A methionine in a loop of the target, a PqqD family protein from Bacteroidota, sits against the CDR3 of our starting nanobody. Around it lies a site made of strands, loops and a short stretch of helix.

Target sequence: MNNMKNFTISNKGVAFENFIDEIVVVNLPIGYYYSLKGSARALFLHIVNGSNREILSKFIVSNFEVTMEDAVSAAEDFITKLDGHNLLVETMNVEDIIPNEMIERTPFDIPTIEIYDDMKELLSLDPIHDVDSVQGWPLKK

Starting nanobody: DVQLQESGGGLVQAGGSLRLSCAASGSIDSFFGIGWWRQAPGKEREFVARILLGRLTGLADSVKGRFTISIDSAENTLALQMNRLKPEDTAVYYCFALRGSQYWGQGTQVTVSS

Predicted starting complex, target first:
Amino acid sequence: MNNMKNFTISNKGVAFENFIDEIVVVNLPIGYYYSLKGSARALFLHIVNGSNREILSKFIVSNFEVTMEDAVSAAEDFITKLDGHNLLVETMNVEDIIPNEMIERTPFDIPTIEIYDDMKELLSLDPIHDVDSVQGWPLKK
Amino acid sequence: DVQLQESGGGLVQAGGSLRLSCAASGSIDSFFGIGWWRQAPGKEREFVARILLGRLTGLADSVKGRFTISIDSAENTLALQMNRLKPEDTAVYYCFALRGSQYWGQGTQVTVSS
């Protein structure tokens, strides 16, 4: 179970890249990769900057057409899934959500993470230099 | 549907160099992984080199220090620079790409004579 109050995306053998319509995450120590689209992509990008359960729930309500109750549940499920794959680490750096009435809330799809383990041989190789670096959003180049 | 086409194979003396290229029908920058595998006669296909997420390079131990893998976004190609070639490097070399599905080229023959 995740006992971290404040967290961000791990940089311990984890890397991700923001493609046009999805984030792809690689977890080199265990040989899994993940695809995140829609709401899951948005939540992941928010967590890259540091978050916690309360802040993530506020982020969801501010950006999506959903009740606070459903946002809290979705945030907890998403955090639990990421933590179960060792994709989160503690951080000291979080910023509270400042309400912005100009943000148009969009329909909320349940955040899902597509998980793939069919390329373990390719992923578990020792890369030369970039495993510990995190490349964040926006889309490179 | 993605198509991959290798080129640059041929006959070379031990100690020489070759540069393989792989052209892709779609944008090469859109692949999560791209790389090279090879198969010698009577052996199973083995991993050579790959790039993940456009930046995380990995090479098989047998080629580290001799081979270099790179993407040329302007030409939309993947390259494998092979230096200090040995007879053991003789194989058909296959381009490989990953984007939800796996894609393979038809292969290009590399023959290293002693």

Nothing here is measured in a lab: every structure and outcome is a computer prediction. Numbering runs sequentially along each chain, without an antibody scheme. Each candidate makes one mutation in the parent, the best binder so far.

## Candidate 1: L98V

The binder's L98, in CDR3, rests against the target's Y33 and M119. When L98V is introduced, predicted binding declines. Valine keeps M119 but loses Y33, probably for lack of reach.

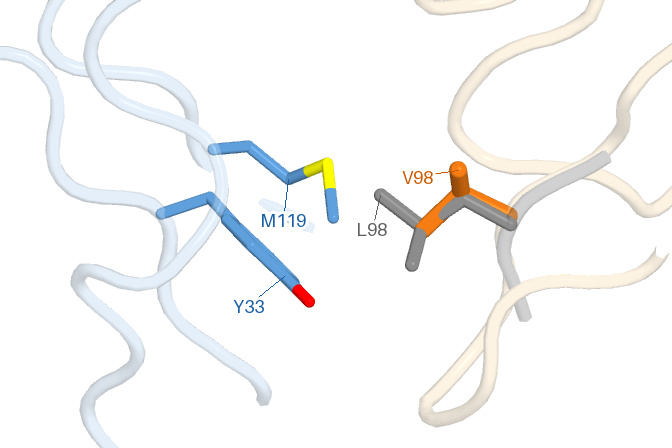
L98V by target Y33 and M119, with the old side chain gray, the new one orange and target residues blue. Each close-up shows one of several predicted models, with close polar atoms joined by dashes; only those that persist from model to model count as bonds in the text.

## Candidate 2: G58P

G58, in CDR2, only grazes the target's D126 and P127. Variant G58P behaves as a severely compromised binder in the model. No reliable pose emerges, perhaps because proline cannot adopt the backbone shape that glycine allows.

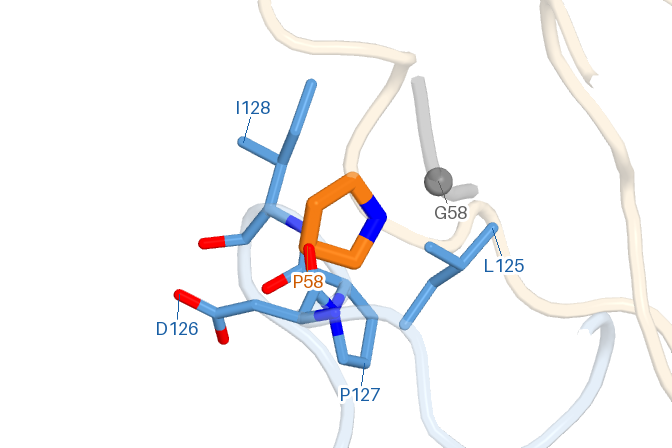
G58P, overlaid on the parent's pose, near target D126 and P127.

## Candidate 3: F96V

F96, in CDR3, lies against the target's M119 and L122. The prediction flags F96V for a possible affinity loss. Valine makes no lasting contact, the binder shifts, and its R50 loses a hydrogen bond to the target's L122 backbone. This hydrophobic patch seems to need a larger side chain.

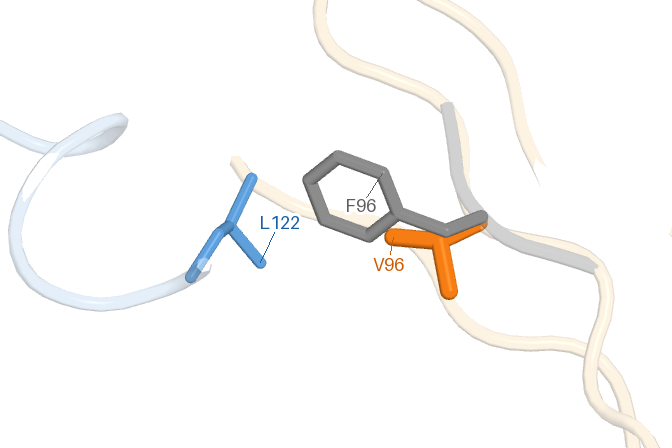
F96V near target L122, with the parent overlaid on the new pose.

## Candidate 4: G100Y

G100, in CDR3, has no stable contact with the target. The binder bearing G100Y is predicted to outperform the parent. In a shifted pose, tyrosine nestles against the target's Y33, S35 and Y116 and hydrogen-bonds to E22 and S35, while its backbone bonds to Y33. Elsewhere, the binder's R50 leaves L122 and its K64 forms a salt bridge with D130.

A ring with a polar tip likely suits this mix of aromatic and polar neighbors. G100Y is carried forward.

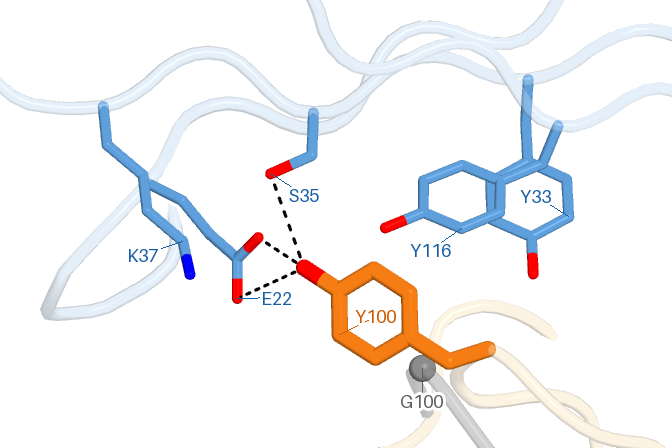
G100Y among target E22, Y33, S35 and Y116.

## Candidate 5: F32L

F32, in CDR1, sits on the target's F19, V24 and Y33. Compared with the parent, the binder carrying F32L shows a large loss of predicted affinity. Leucine touches the same residues, though the pose moves and the binder's K64 salt bridge disappears. The contacts hardly explain so large a drop; a flat ring may simply fit better between the target's aromatics.

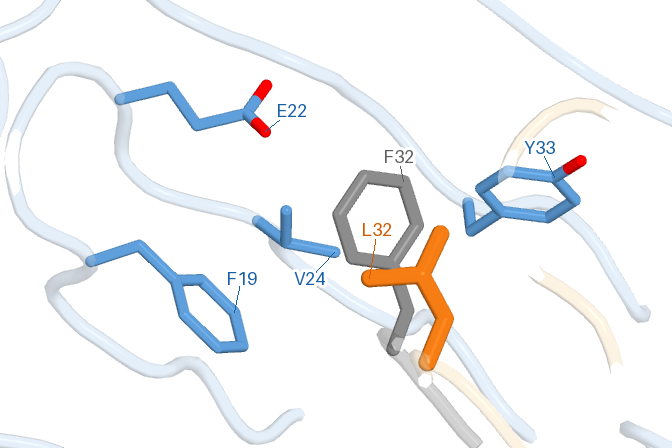
F32L beside target F19, V24 and Y33.

## Candidate 6: Y100F

The binder's Y100 both packs into the site and hydrogen-bonds to the target's E22, S35 and Y33. If you make Y100F, predicted binding goes down. The ring stays packed, but those hydrogen bonds vanish, as does the binder's K64 salt bridge. Since only the hydroxyl is removed, it appears to be part of tyrosine's advantage.

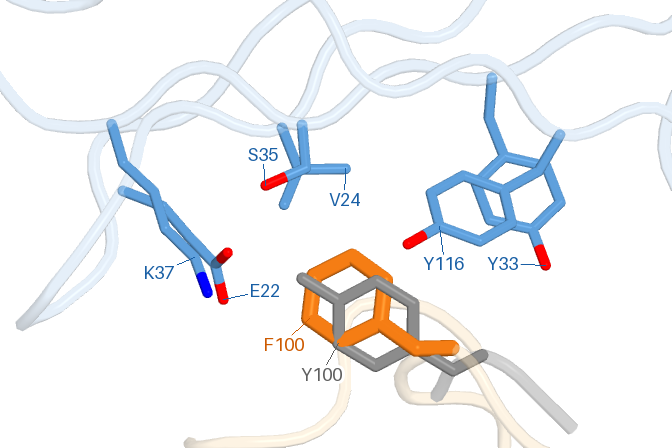
Y100F among target E22, Y33, S35 and Y116.

## Candidate 7: R55V

R55, in CDR2, forms a salt bridge with the target's E17 and a hydrogen bond to the F16 backbone. With R55V introduced, modelled binding weakens. Valine holds no contact, and the shifted pose brings the binder's D61 near the target's like-charged D126. Arginine's length and positive charge probably both help at this strand.

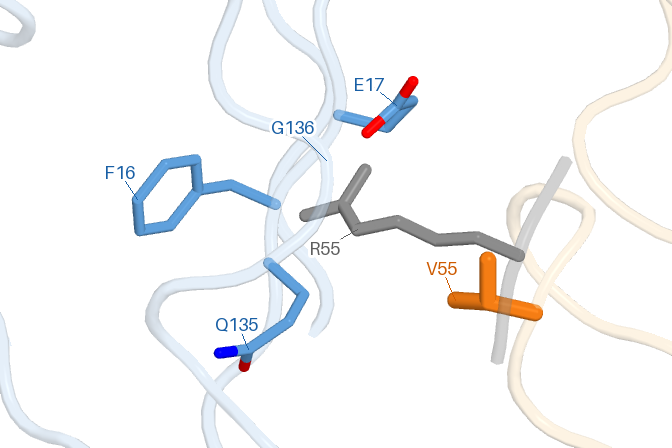
R55V near target F16 and E17.

## Candidate 8: L53R

L53, in CDR2, is surrounded by the target's A15, F16, E17, F19, V24 and V26. Variant L53R is predicted to be a far poorer binder. The model cannot place it with confidence. A long, charged side chain presumably fits badly in this snug, mostly hydrophobic pocket.

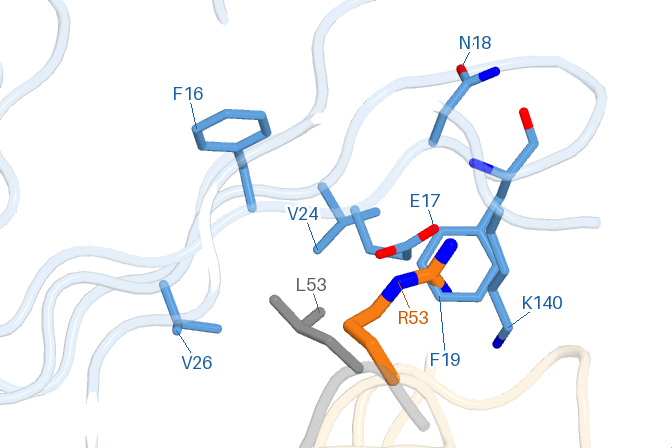
L53R, overlaid on the parent's pose, among target F16, E17, F19, V24 and V26.

## Candidate 9: L98N

The parent's L98 still touches the target's Y33 and M119. The computed flag on L98N is a possible no-op for affinity. In an adjusted pose, asparagine keeps M119 and hydrogen-bonds to Y33 and the D118 backbone. Those bonds may make up for lost hydrophobic packing. The parent keeps leucine.

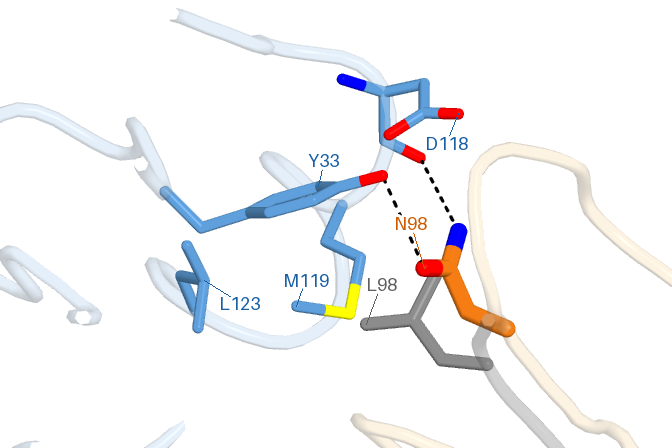
L98N beside target Y33, D118 and M119.

## Candidate 10: G33L

The binder's G33, in CDR1, makes no consistent contact. The binder bearing G33L beats the parent in the prediction. Leucine reaches the target's M119, and as the pose shifts, the binder's L52 picks up V26, M119 and W137. The new side chain likely fills empty space beside the greasy methionine. G33L joins G100Y in the parent.

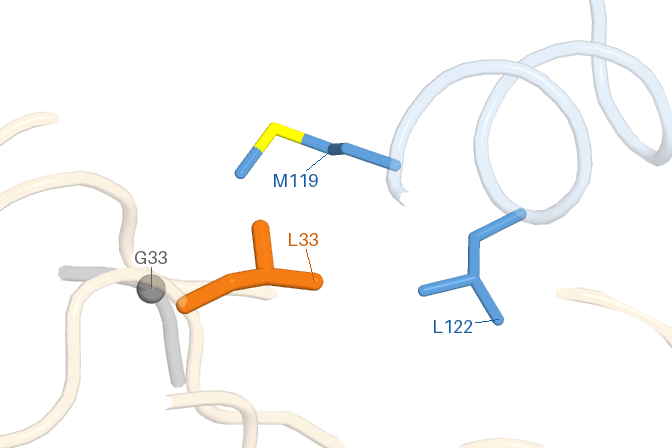
G33L next to target M119 and L122.

## Candidate 11: F32Y

The binder's F32 rests on the target's F19, V24 and Y33. Relative to the parent, F32Y shows a loss of computed affinity. Tyrosine keeps those contacts and adds a hydrogen bond to E22, but the binder's Y100 stops packing against Y33 and S35, and its L52 leaves W137. The hydroxyl may disturb neighboring packing by more than its bond is worth.

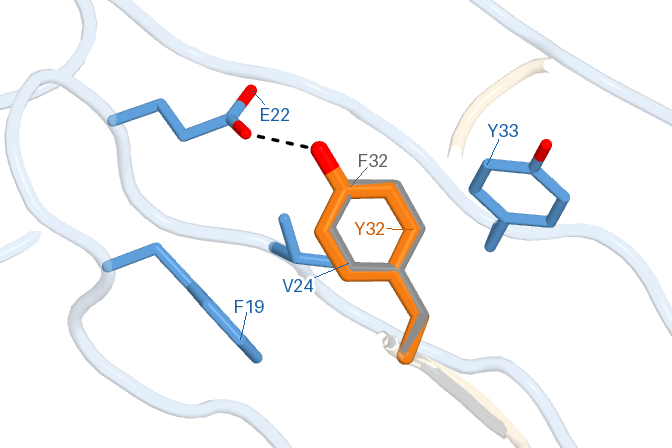
F32Y near target F19, E22, V24 and Y33, with the parent overlaid on the new pose.

## Candidate 12: L98F

The binder's L98 lies against the target's Y33 and M119. If you make L98F, expected binding goes up. Phenylalanine keeps both and extends to D118 and L122. The pose shifts, bringing the binder's F32 onto M119 and moving its L52 from M119 and W137 to L123. The broad ring probably covers more of this patch than leucine can. L98F is carried forward.

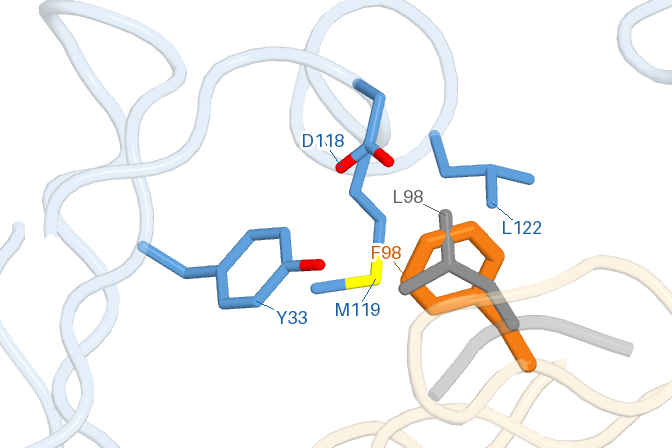
L98F against target Y33, D118, M119 and L122.

## Candidate 13: S30K

S30, in CDR1, just brushes the target's F19. When S30K is introduced, predicted binding holds steady. Lysine makes equally little contact, suggesting that this position faces mostly solvent. Serine stays.

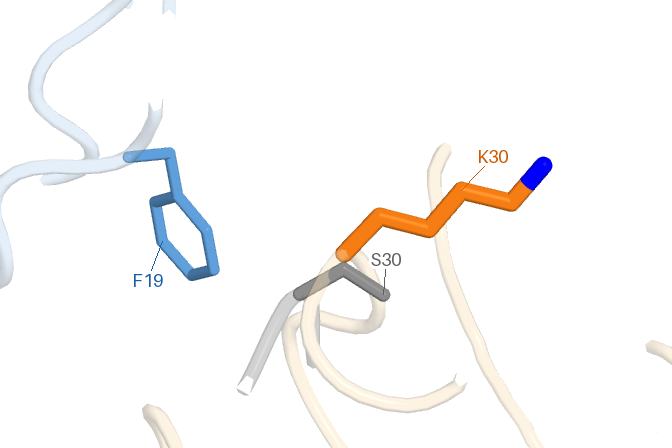
S30K near target F19.

## Candidate 14: F32Y

In the current parent, F32 touches the target's M119 as well as F19, V24 and Y33. Here, variant F32Y is modelled as a compromised binder. It again keeps its packing and hydrogen-bonds to E22, while the binder's Y100 no longer packs against that glutamate. The two tyrosines may be competing for the same corner.

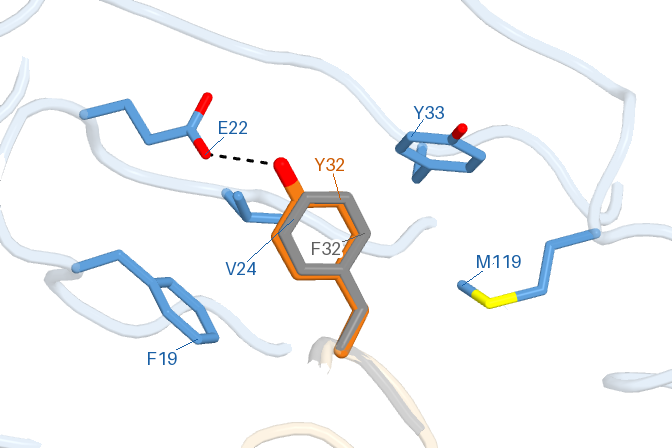
F32Y near target F19, E22, Y33 and M119, with the parent overlaid on the new pose.

## Candidate 15: F32Q

The binder's F32 spans the target's F19, V24, Y33 and M119. The prediction flags F32Q for a possible drop in affinity. Glutamine retains only V24 and Y33, although the shifted pose gives the binder's R50 a salt bridge with D126. A flexible, polar side chain seems a poor substitute for the ring on this hydrophobic surface.

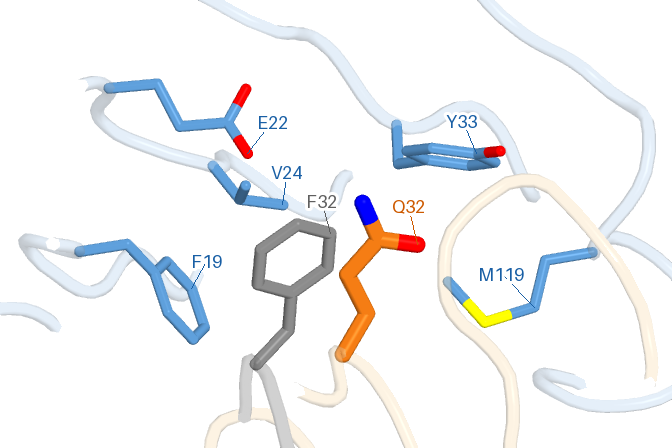
F32Q among target F19, V24, Y33 and M119.

## Candidate 16: F98N

The binder's F98 covers the target's Y33, D118, M119 and L122. The binder bearing F98N is expected to underperform the parent. The pose moves, and asparagine hydrogen-bonds to D118 and touches M119 but loses Y33 and L122. This agrees with the earlier predictions: asparagine roughly matches leucine, while phenylalanine, likely through its wider coverage, surpasses both.

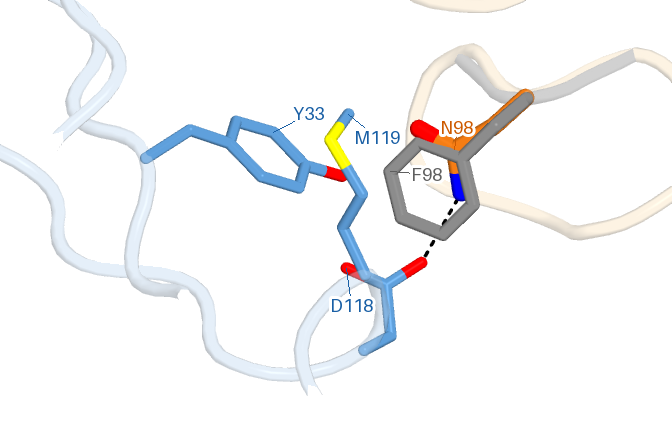
F98N near target Y33, D118 and M119, with the parent overlaid on the new pose.

## Candidate 17: L53V

The binder's L53 fills the pocket lined by the target's A15, F16, E17, F19, V24 and V26. Compared with the parent, L53V shows a steep fall in predicted affinity. Of that lining, valine touches only E17. It is hydrophobic, but apparently too short to reach inside.

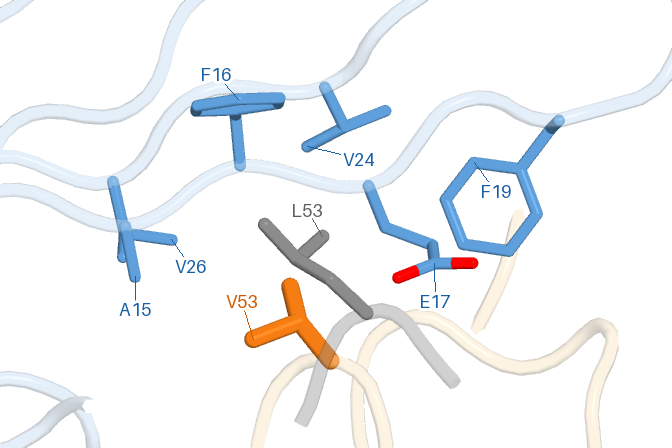
L53V by target A15, F16, E17, F19, V24 and V26.

## Candidate 18: L53Y

The parent's L53 occupies that same pocket, between the target's A15, F19, V24 and their neighbors. If you make L53Y, predicted binding goes down sharply. No dependable pose is found. Tyrosine is probably too bulky, which together with arginine and valine suggests a pocket closely matched to leucine.

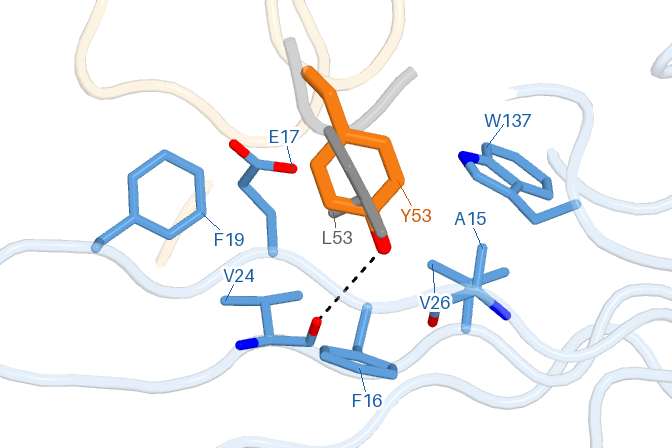
L53Y, overlaid on the parent's pose, among target A15, F19, V24 and V26.

## What this target wants

The best design is candidate 12, carrying G33L+L98F+G100Y. It is predicted to bind far better than the starting nanobody, with a confidently modelled interface.

Final sequence: DVQLQESGGGLVQAGGSLRLSCAASGSIDSFFLIGWWRQAPGKEREFVARILLGRLTGLADSVKGRFTISIDSAENTLALQMNRLKPEDTAVYYCFAFRYSQYWGQGTQVTVSS

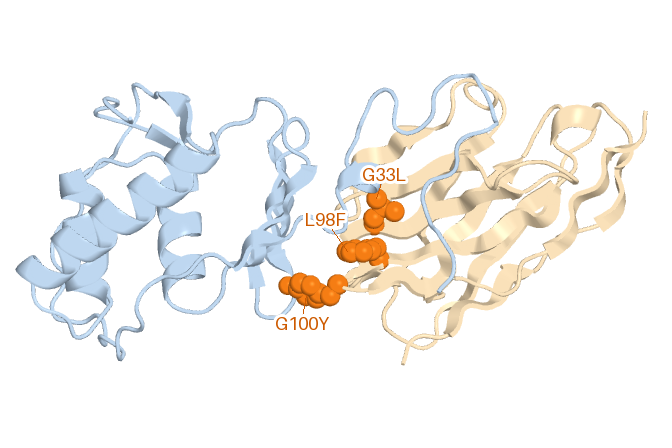
The final complex, with the target pale blue, the binder pale orange and the mutated side chains as orange spheres.

The predictions favor generous hydrophobic coverage of the target's M119 and L122, supplied by the binder's L33, F96 and F98. They favor phenylalanine at binder position 32, against the target's F19, V24 and Y33, and leucine at 53, in the pocket by A15 and V26.

Around that core, they favor well-placed polar groups: tyrosine at binder position 100, whose hydroxyl suits the target's E22 and S35, and arginine at 55, paired with E17. Binder position 30 appears more forgiving.

They disfavor valine at binder positions 55, 96 and 98, proline at 58, and every replacement tried at 32 and 53. An extra hydrogen bond is no guarantee of a predicted gain, especially when it comes at the expense of nearby packing.